Let's begin on the surface of our target, the siderophore-iron reductase FhuF from Pseudoalteromonas. The patch our nanobody covers is made of helices, loops and a little strand, with hydrophobic, polar and charged side chains side by side.

Here is the target: MLPNLTPFFKQPYQAYARGVSLQSSHPTLDFAEFITSAHFVDHVTHFSRQQGVMRPRAQASVWHMHYTLSIFPSIIVSQSLLKISLPLQLHELSYEPKHMRILLPSQGSECLMDNTDSRYRGLLFDHLSPLHDCLQEQFGVKKRTLWSNCFYRLNDLFETIVQIVGPHPTLVTDRQILNHADNIAQLNNPLKFKTITCHDKNGHYQLRPECCLLHQREDGSYCHDCPKHKHHMHHVKARRHKTR

And here is the starting nanobody: EVQLVESGGGVVQPGGSLRLSCAASGFTFRNYEDHWVRQAPGKGPEWVSSIVESGDETLYADSVKGRFTISRDNSKNTLYLQMNSLRPEDTALYYCARTDLISNRGTLPGIPVDYSSQGTLVTVSS

Structure prediction before any mutation:
Amino acid sequence: MLPNLTPFFKQPYQAYARGVSLQSSHPTLDFAEFITSAHFVDHVTHFSRQQGVMRPRAQASVWHMHYTLSIFPSIIVSQSLLKISLPLQLHELSYEPKHMRILLPSQGSECLMDNTDSRYRGLLFDHLSPLHDCLQEQFGVKKRTLWSNCFYRLNDLFETIVQIVGPHPTLVTDRQILNHADNIAQLNNPLKFKTITCHDKNGHYQLRPECCLLHQREDGSYCHDCPKHKHHMHHVKARRHKTR
Amino acid sequence: EVQLVESGGGVVQPGGSLRLSCAASGFTFRNYEDHWVRQAPGKGPEWVSSIVESGDETLYADSVKGRFTISRDNSKNTLYLQMNSLRPEDTALYYCARTDLISNRGTLPGIPVDYSSQGTLVTVSS
């Protein structure tokens, strides 16, 4: 856990903050070198095979879903609540494979530009984008699948953090801009998806933009909100014909 | 079918000890983080302790730290809670829960739990 996040991740929430720290008692690797190496392929494959996933594209997606759950809570609280820009450039990071943690060189700096772009450009373009390039190169997973995983994870965790600390203007603004802006820091926003709203007896819900492939796990099934769930296939086909 | 079946509850005097067990079946136990949760009469769920899938990292509620020890044996698909120096305030229904660290579909407040057991009663009284 980053030390300055302790007031937010008190009991029972400490587990949300495990994925990001300054130090580790376990072996660590240079993250930028690691994700371009054969050792990274072995790491992702081994993790995902423990889940029963044998196909490379699904192996990358399953690992990525765990990775984003591990790191995003610390990033959201640091950047949206504390208004700190975290040092997330891959070449500055160490990685602990045993618990899938990133180690930062510092807790970051106060962001003088009080806007979503200044807070989140490092996560999107200096961390996630090059990580997604490596995953696509090594596993054949589509970048759209990985960005859809990030879209789902950020929205889920923004909701969770709001429930923990109450509504906060910056959490609301950052979530809205990340979901809807055409550009972030003058670059195309990879989190902007056109979503499909469905209805069941419990009310309205949003489909995920892409299937996360978690159903290929030995314990897994299609998520209720998965676009590949056969209950939703007619909505997804209609949407594809209307877009472009 | 996913099952978590706990045992080891009962009546004990203040200062006494109990060991709870939670046997897991119908899923790949080593792929999940596990938790102990308790619910005192007339109160909501209270998180007690957590353990990572490998068993080498643990977390405790401040109210139990130093008195309770969580452990797991992945070869036996079993989660344990050793409870020492028991107090009347520890009286509760104790149940075990798992977290899918990939999907994060928890149903308990502040705990990302996707499945929980029925519970075993622990009563601490003189």

Every structure and every verdict on binding here comes from computation rather than experiment. Numbering runs sequentially along each chain, with no antibody scheme. Mutations are always in the binder, and each round is compared with the best design so far.

## Round 1: I102N

We try I102N, and predicted affinity is lower. Ile102, in the binder's CDR3 loop, nestles against target Phe47, Gln51, Met65, Leu214 and Arg217, while its backbone hydrogen-bonds to Arg153. The variant cannot be placed reliably, but a polar amide probably suits these partly greasy surroundings poorly.

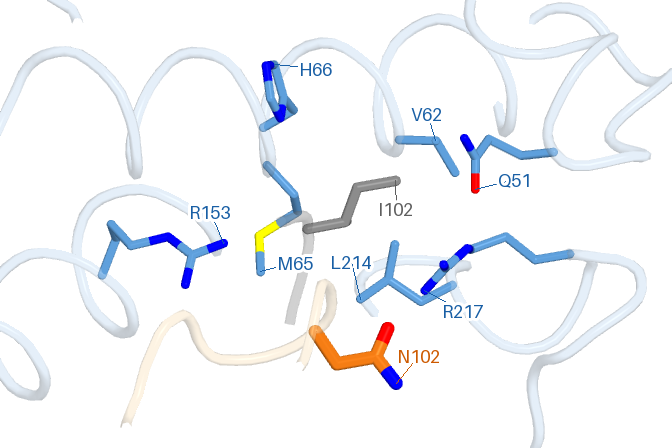
I102N overlaid on the earlier pose, with the old side chain gray, the new one orange, and target residues including Met65, Leu214 and Arg217 blue. Dashes in these pictures mark polar contacts in a single prediction; only those that persist from model to model count as bonds in the text.

## Round 2: F27H+I102E+R105Q

F27H+I102E+R105Q comes out behind in the prediction. Binder Phe27 only grazes target Asp219, while binder Arg105 pairs with target Asp225 but lies near the like-charged Arg208. Putting a charge in place of Ile102 is a plausible cost, though three changes and an uncertain pose prevent us from assigning blame.

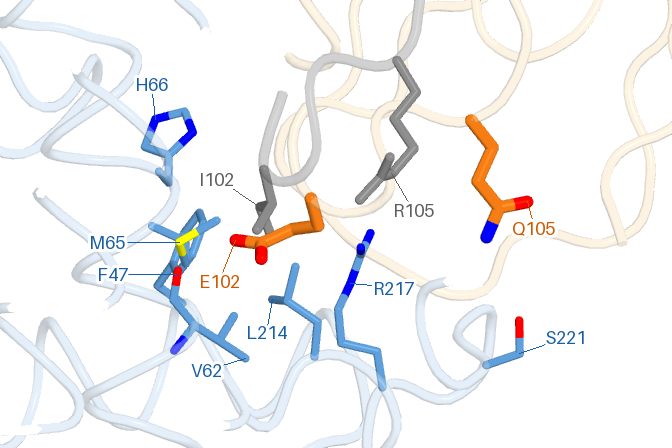
I102E and R105Q overlaid on the earlier pose, with target Phe47, Met65, Leu214 and Arg217.

## Round 3: P109G

P109G outperforms the start by a wide margin in silico, and we carry it forward. Either residue at this CDR3 position merely brushes target Pro12. Elsewhere, binder Trp47 gains packing with target Gln14 and binder Glu57 a hydrogen bond to target His26, while binder Asp62 stops packing against target Gln11. Glycine may let the loop settle in a way that rigid proline prevents.

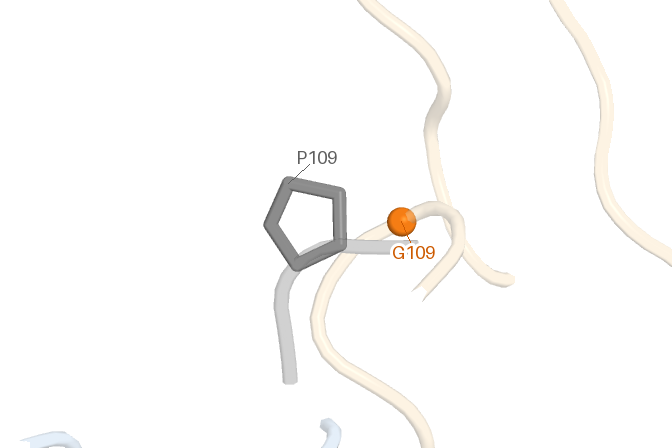
P109G, with the old binder overlaid on the new pose and no target residue near enough to draw.

## Round 4: T28K+R30L

With T28K+R30L, predicted affinity is higher, so both CDR1 mutations stay. Thr28 hydrogen-bonds to target Glu218 and, through its backbone, to Asp219. Lys28 instead lies against Glu218 and forms a salt bridge with it. Arg30 hardly reaches target Gln50, and Leu30 has no lasting contact. The new charge pair is the likelier explanation, although it is not tested alone.

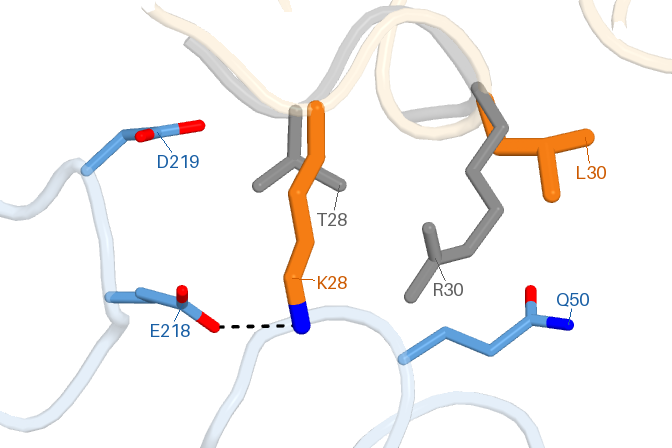
T28K and R30L beside target Gln50, Glu218 and Asp219.

## Round 5: E57I+N104V

E57I+N104V is expected to give a much weaker binder. Glu57, in CDR2, rests against target His99 and forms a salt bridge with Arg101, despite the nearby acidic Glu96. Binder Asn104 hydrogen-bonds to target Tyr16, Asp156 and Thr160. Neither hydrocarbon replacement can make such polar interactions, but no trustworthy pose emerges, and we cannot separate their effects.

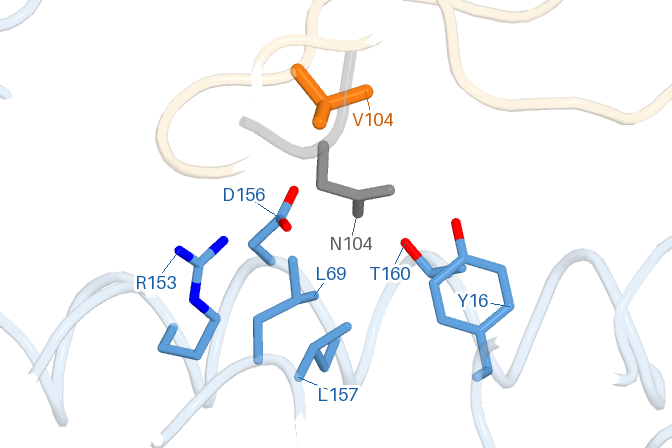
N104V among target Tyr16, Leu69, Asp156 and Thr160.

## Round 6: N104M

N104M on its own underperforms in silico. Like asparagine, methionine packs against target Tyr16 and Leu69, but it gives up the hydrogen bonds to Tyr16, Asp156 and Thr160. Perhaps a long, flexible side chain offers too little in return for that loss.

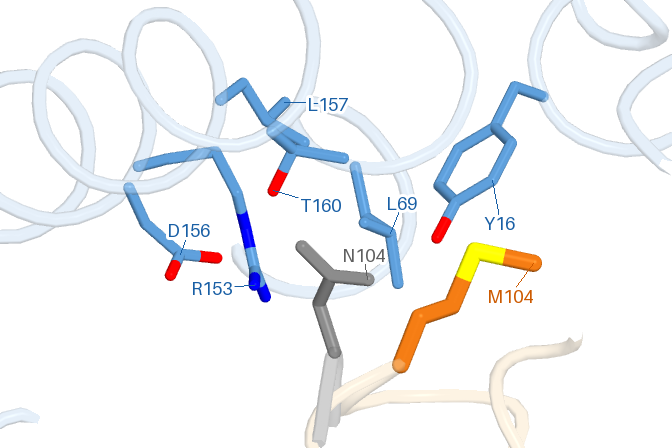
N104M with target Tyr16, Leu69, Asp156 and Thr160.

## Round 7: Y32L

Y32L comes out far behind in the prediction. Tyr32, in CDR1, only skims target Asp219, whereas leucine meets target His66 and Leu69 in a shifted pose. Other contacts appear, but binder Asn31 and Leu101 lose their hydrogen bonds to target Gln51 and His66, respectively. A residue with little direct contact may still help set how the binder sits.

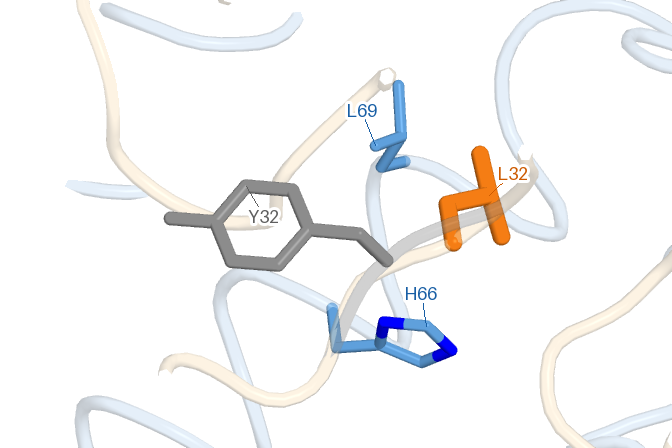
Y32L near target His66 and Leu69, with the old binder overlaid on the new pose.

## Round 8: L59I+G110V

For L59I+G110V, predicted affinity is much lower. Binder Leu59 lies against target Gln14 and Ala15, and binder Gly110 lightly touches target Pro12 and Tyr13. The variant's placement is uncertain. Both replacements branch close to the backbone, which might disturb the packing at 59 or restrict the loop at 110.

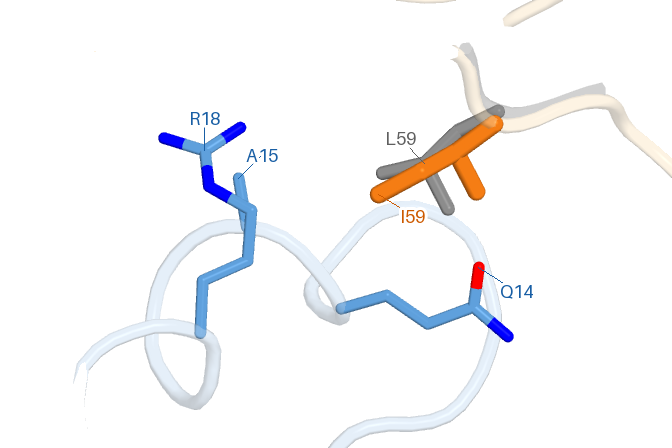
L59I beside target Gln14, Ala15 and Arg18.

## Round 9: N31K+I102L

N31K+I102L underperforms heavily in silico. Binder Asn31 hydrogen-bonds to target Gln51 and the backbone of Gln50. Lysine trades those bonds for packing with Gln51 and a salt bridge to target Asp219, close to the positive Arg217. Meanwhile, binder Leu102 keeps target Met65 and Leu214 and adds His66, but loses Arg217 and the backbone bond to Arg153. Either mutation could be responsible.

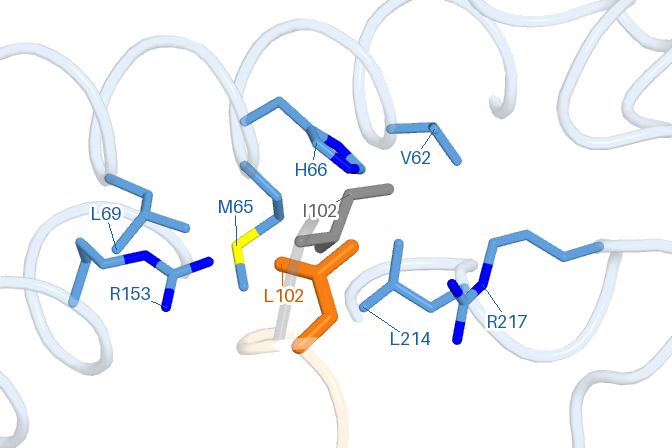
I102L among target Met65, His66, Arg153, Leu214 and Arg217.

## Round 10: L30R+S54T+N104P

L30R+S54T+N104P comes out ahead in the prediction and becomes the best design so far. Arg30 returns, just grazing target Gln50. In CDR2, Thr54 hydrogen-bonds to target His99, which serine scarcely reaches. Binder Pro104 retains only the packing against target Leu69, so asparagine's hydrogen bonds are dispensable in this combination. The new bond at 54 or a stiffer CDR3 may compensate, but neither is isolated.

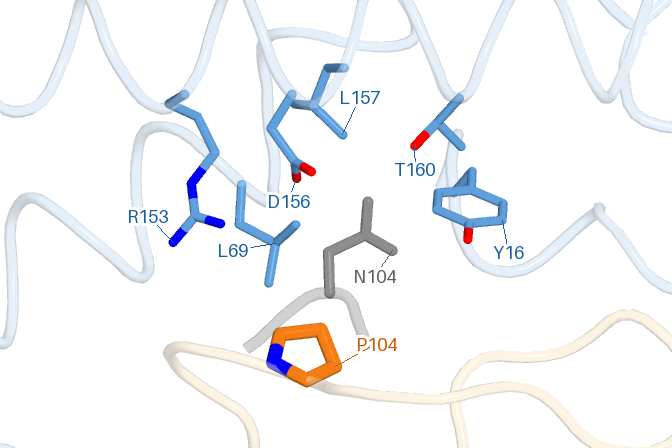
N104P with target Tyr16, Leu69, Asp156 and Thr160.

## Round 11: R98K+I102L+I111L

R98K+I102L+I111L is expected to make a far weaker binder. Binder position 98 has no stable target contact either way, and 111 stays against target Pro12. At 102, leucine exchanges target Phe47, Gln51 and Val62 for Met65 and His66, while binder Asn31 and Leu101 lose hydrogen bonds. Isoleucine's shape may matter, although I102L is never tested alone.

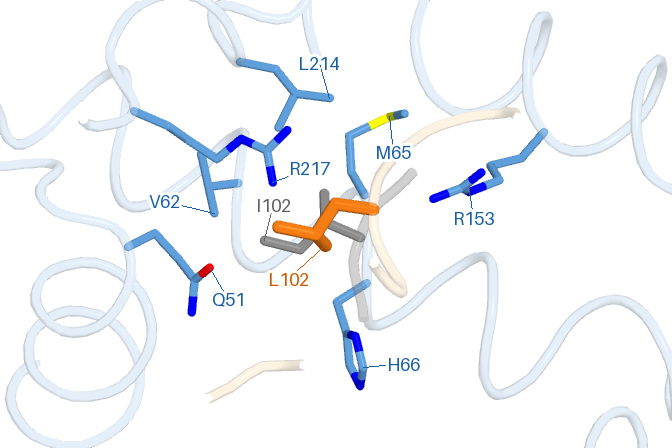
I102L with target Gln51, Val62, Met65 and His66.

## Round 12: E53Y+T54H

With E53Y+T54H, predicted affinity is far lower. Binder Glu53 has no steady partner, whereas tyrosine reaches target Phe47, Gln51 and His66. Histidine at 54 replaces the hydrogen bond to target His99 with bonds to Arg18 and His66. But the pose moves, and binder Glu33 and Asp56 lose their salt bridges to target Arg18 and Lys98. The added bulk seems to cost more than its contacts repay.

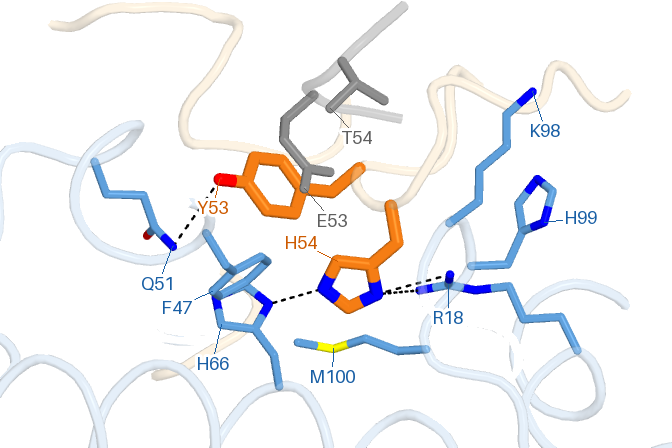
E53Y and T54H near target Arg18, Phe47, His66 and His99, with the old binder overlaid on the new pose.

## Round 13: D56R

D56R falls far behind in the prediction. Asp56, in CDR2, makes a salt bridge with target Lys98 and a hydrogen bond to His99. We have no dependable pose for arginine, but a larger, positive side chain facing lysine would plausibly turn attraction into repulsion.

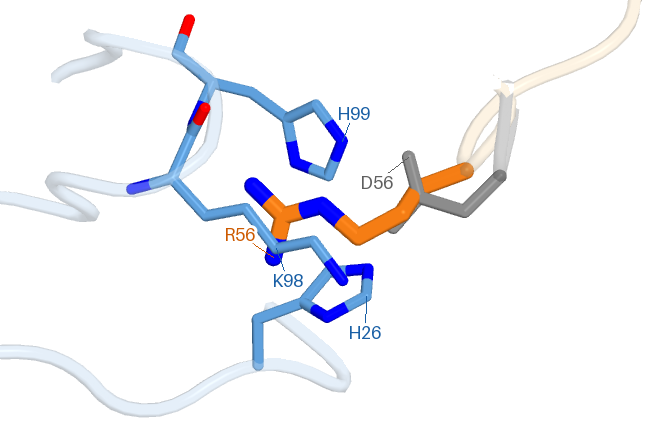
D56R overlaid on the earlier pose, beside target His26, Lys98 and His99.

## Round 14: G109D+P112V

G109D+P112V underperforms by a large margin in silico. Binder position 109 still brushes target Pro12, and 112 still rests on target Tyr16. Binder Trp47 loses its packing with target Gln14, but the contacts hardly explain so large a drop.

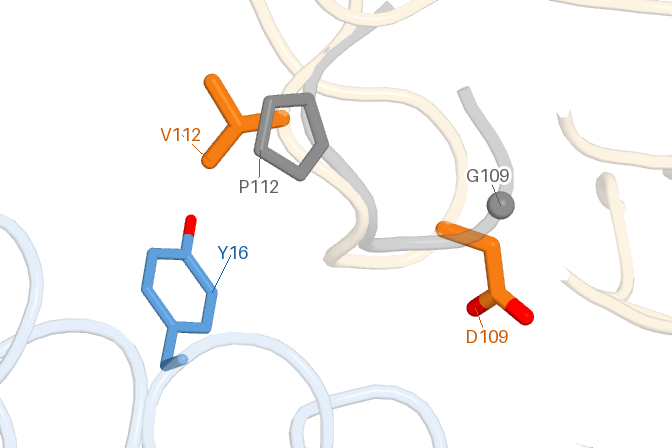
G109D and P112V with target Tyr16.

## Round 15: D100S

D100S gives a much lower predicted affinity. Asp100, in CDR3, forms a salt bridge with target Arg217, while neutral serine finds no lasting partner. Next door, the backbone bond of binder Leu101 switches from target His66 to Arg153, and binder Ile102 loses target Phe47 and Gln51. The charge pair probably helps position this whole stretch.

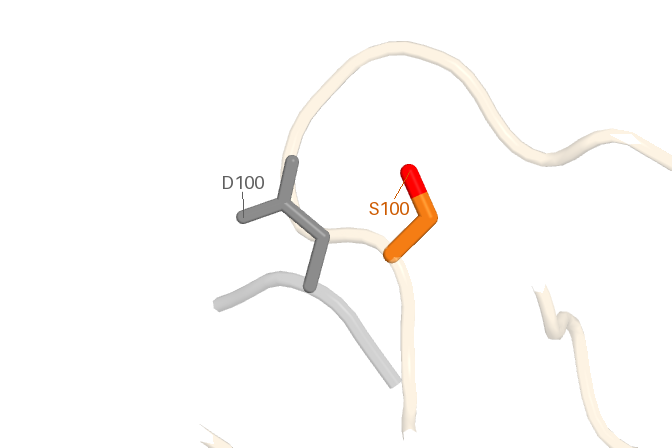
D100S, with the old binder overlaid on the new pose and no target residue close enough to show.

## Round 16: E33M+I102F

E33M+I102F comes out far behind in the prediction. Binder Glu33 pairs with target Arg18, whereas methionine simply leans on target Ala15. Binder Phe102 keeps isoleucine's partners and adds target His66, but binder Leu101 loses its backbone bond to that histidine. The missing salt bridge, crowding by the ring, or both could account for the result.

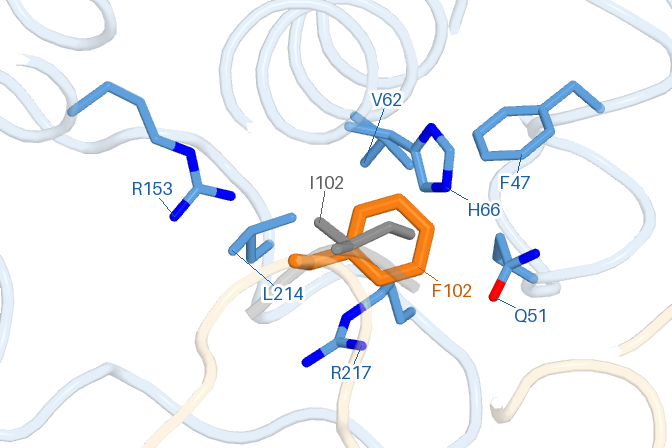
I102F among target Phe47, Val62, His66, Leu214 and Arg217.

## What this target wants

The overall best is the design from round 10, which carries T28K+S54T+N104P+P109G and is expected to be a much stronger binder than the start.

Here is its sequence: EVQLVESGGGVVQPGGSLRLSCAASGFKFRNYEDHWVRQAPGKGPEWVSSIVETGDETLYADSVKGRFTISRDNSKNTLYLQMNSLRPEDTALYYCARTDLISPRGTLGGIPVDYSSQGTLVTVSS

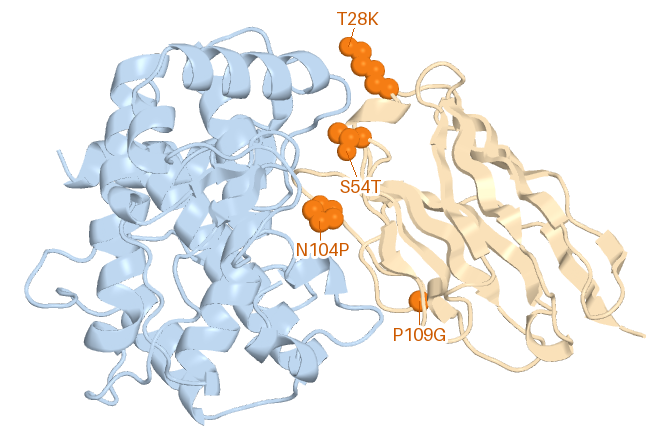
The final complex, with the target pale blue, the binder pale orange, and side chains that differ from the start as orange spheres.

In this confidently modelled interface, the predictions favor a branched hydrophobic residue, isoleucine, at binder position 102, against target Phe47, Val62 and Leu214. Around it they favor matched charges: binder Asp100 with target Arg217, and binder Asp56 with target Lys98. With support only from combined mutations, they also favor binder Glu33, Glu57 and Lys28 facing target Arg18, Arg101 and Glu218, respectively.

Small polar side chains, binder Asn31 and Thr54, supply hydrogen bonds, while binder Trp47, Leu59, Ile111 and Pro112 cover the target from Gln11 to Tyr16. In CDR3, the predictions clearly favor glycine over proline at 109 and accept proline at 104 in combination.

They disfavor removing or reversing the paired acidic charges, a polar side chain at 102, methionine at 104, leucine at 32, and bulky rings at 53 and 54 together. On this surface, they favor keeping the existing salt bridges and hydrogen bonds over adding contacts that shift the pose.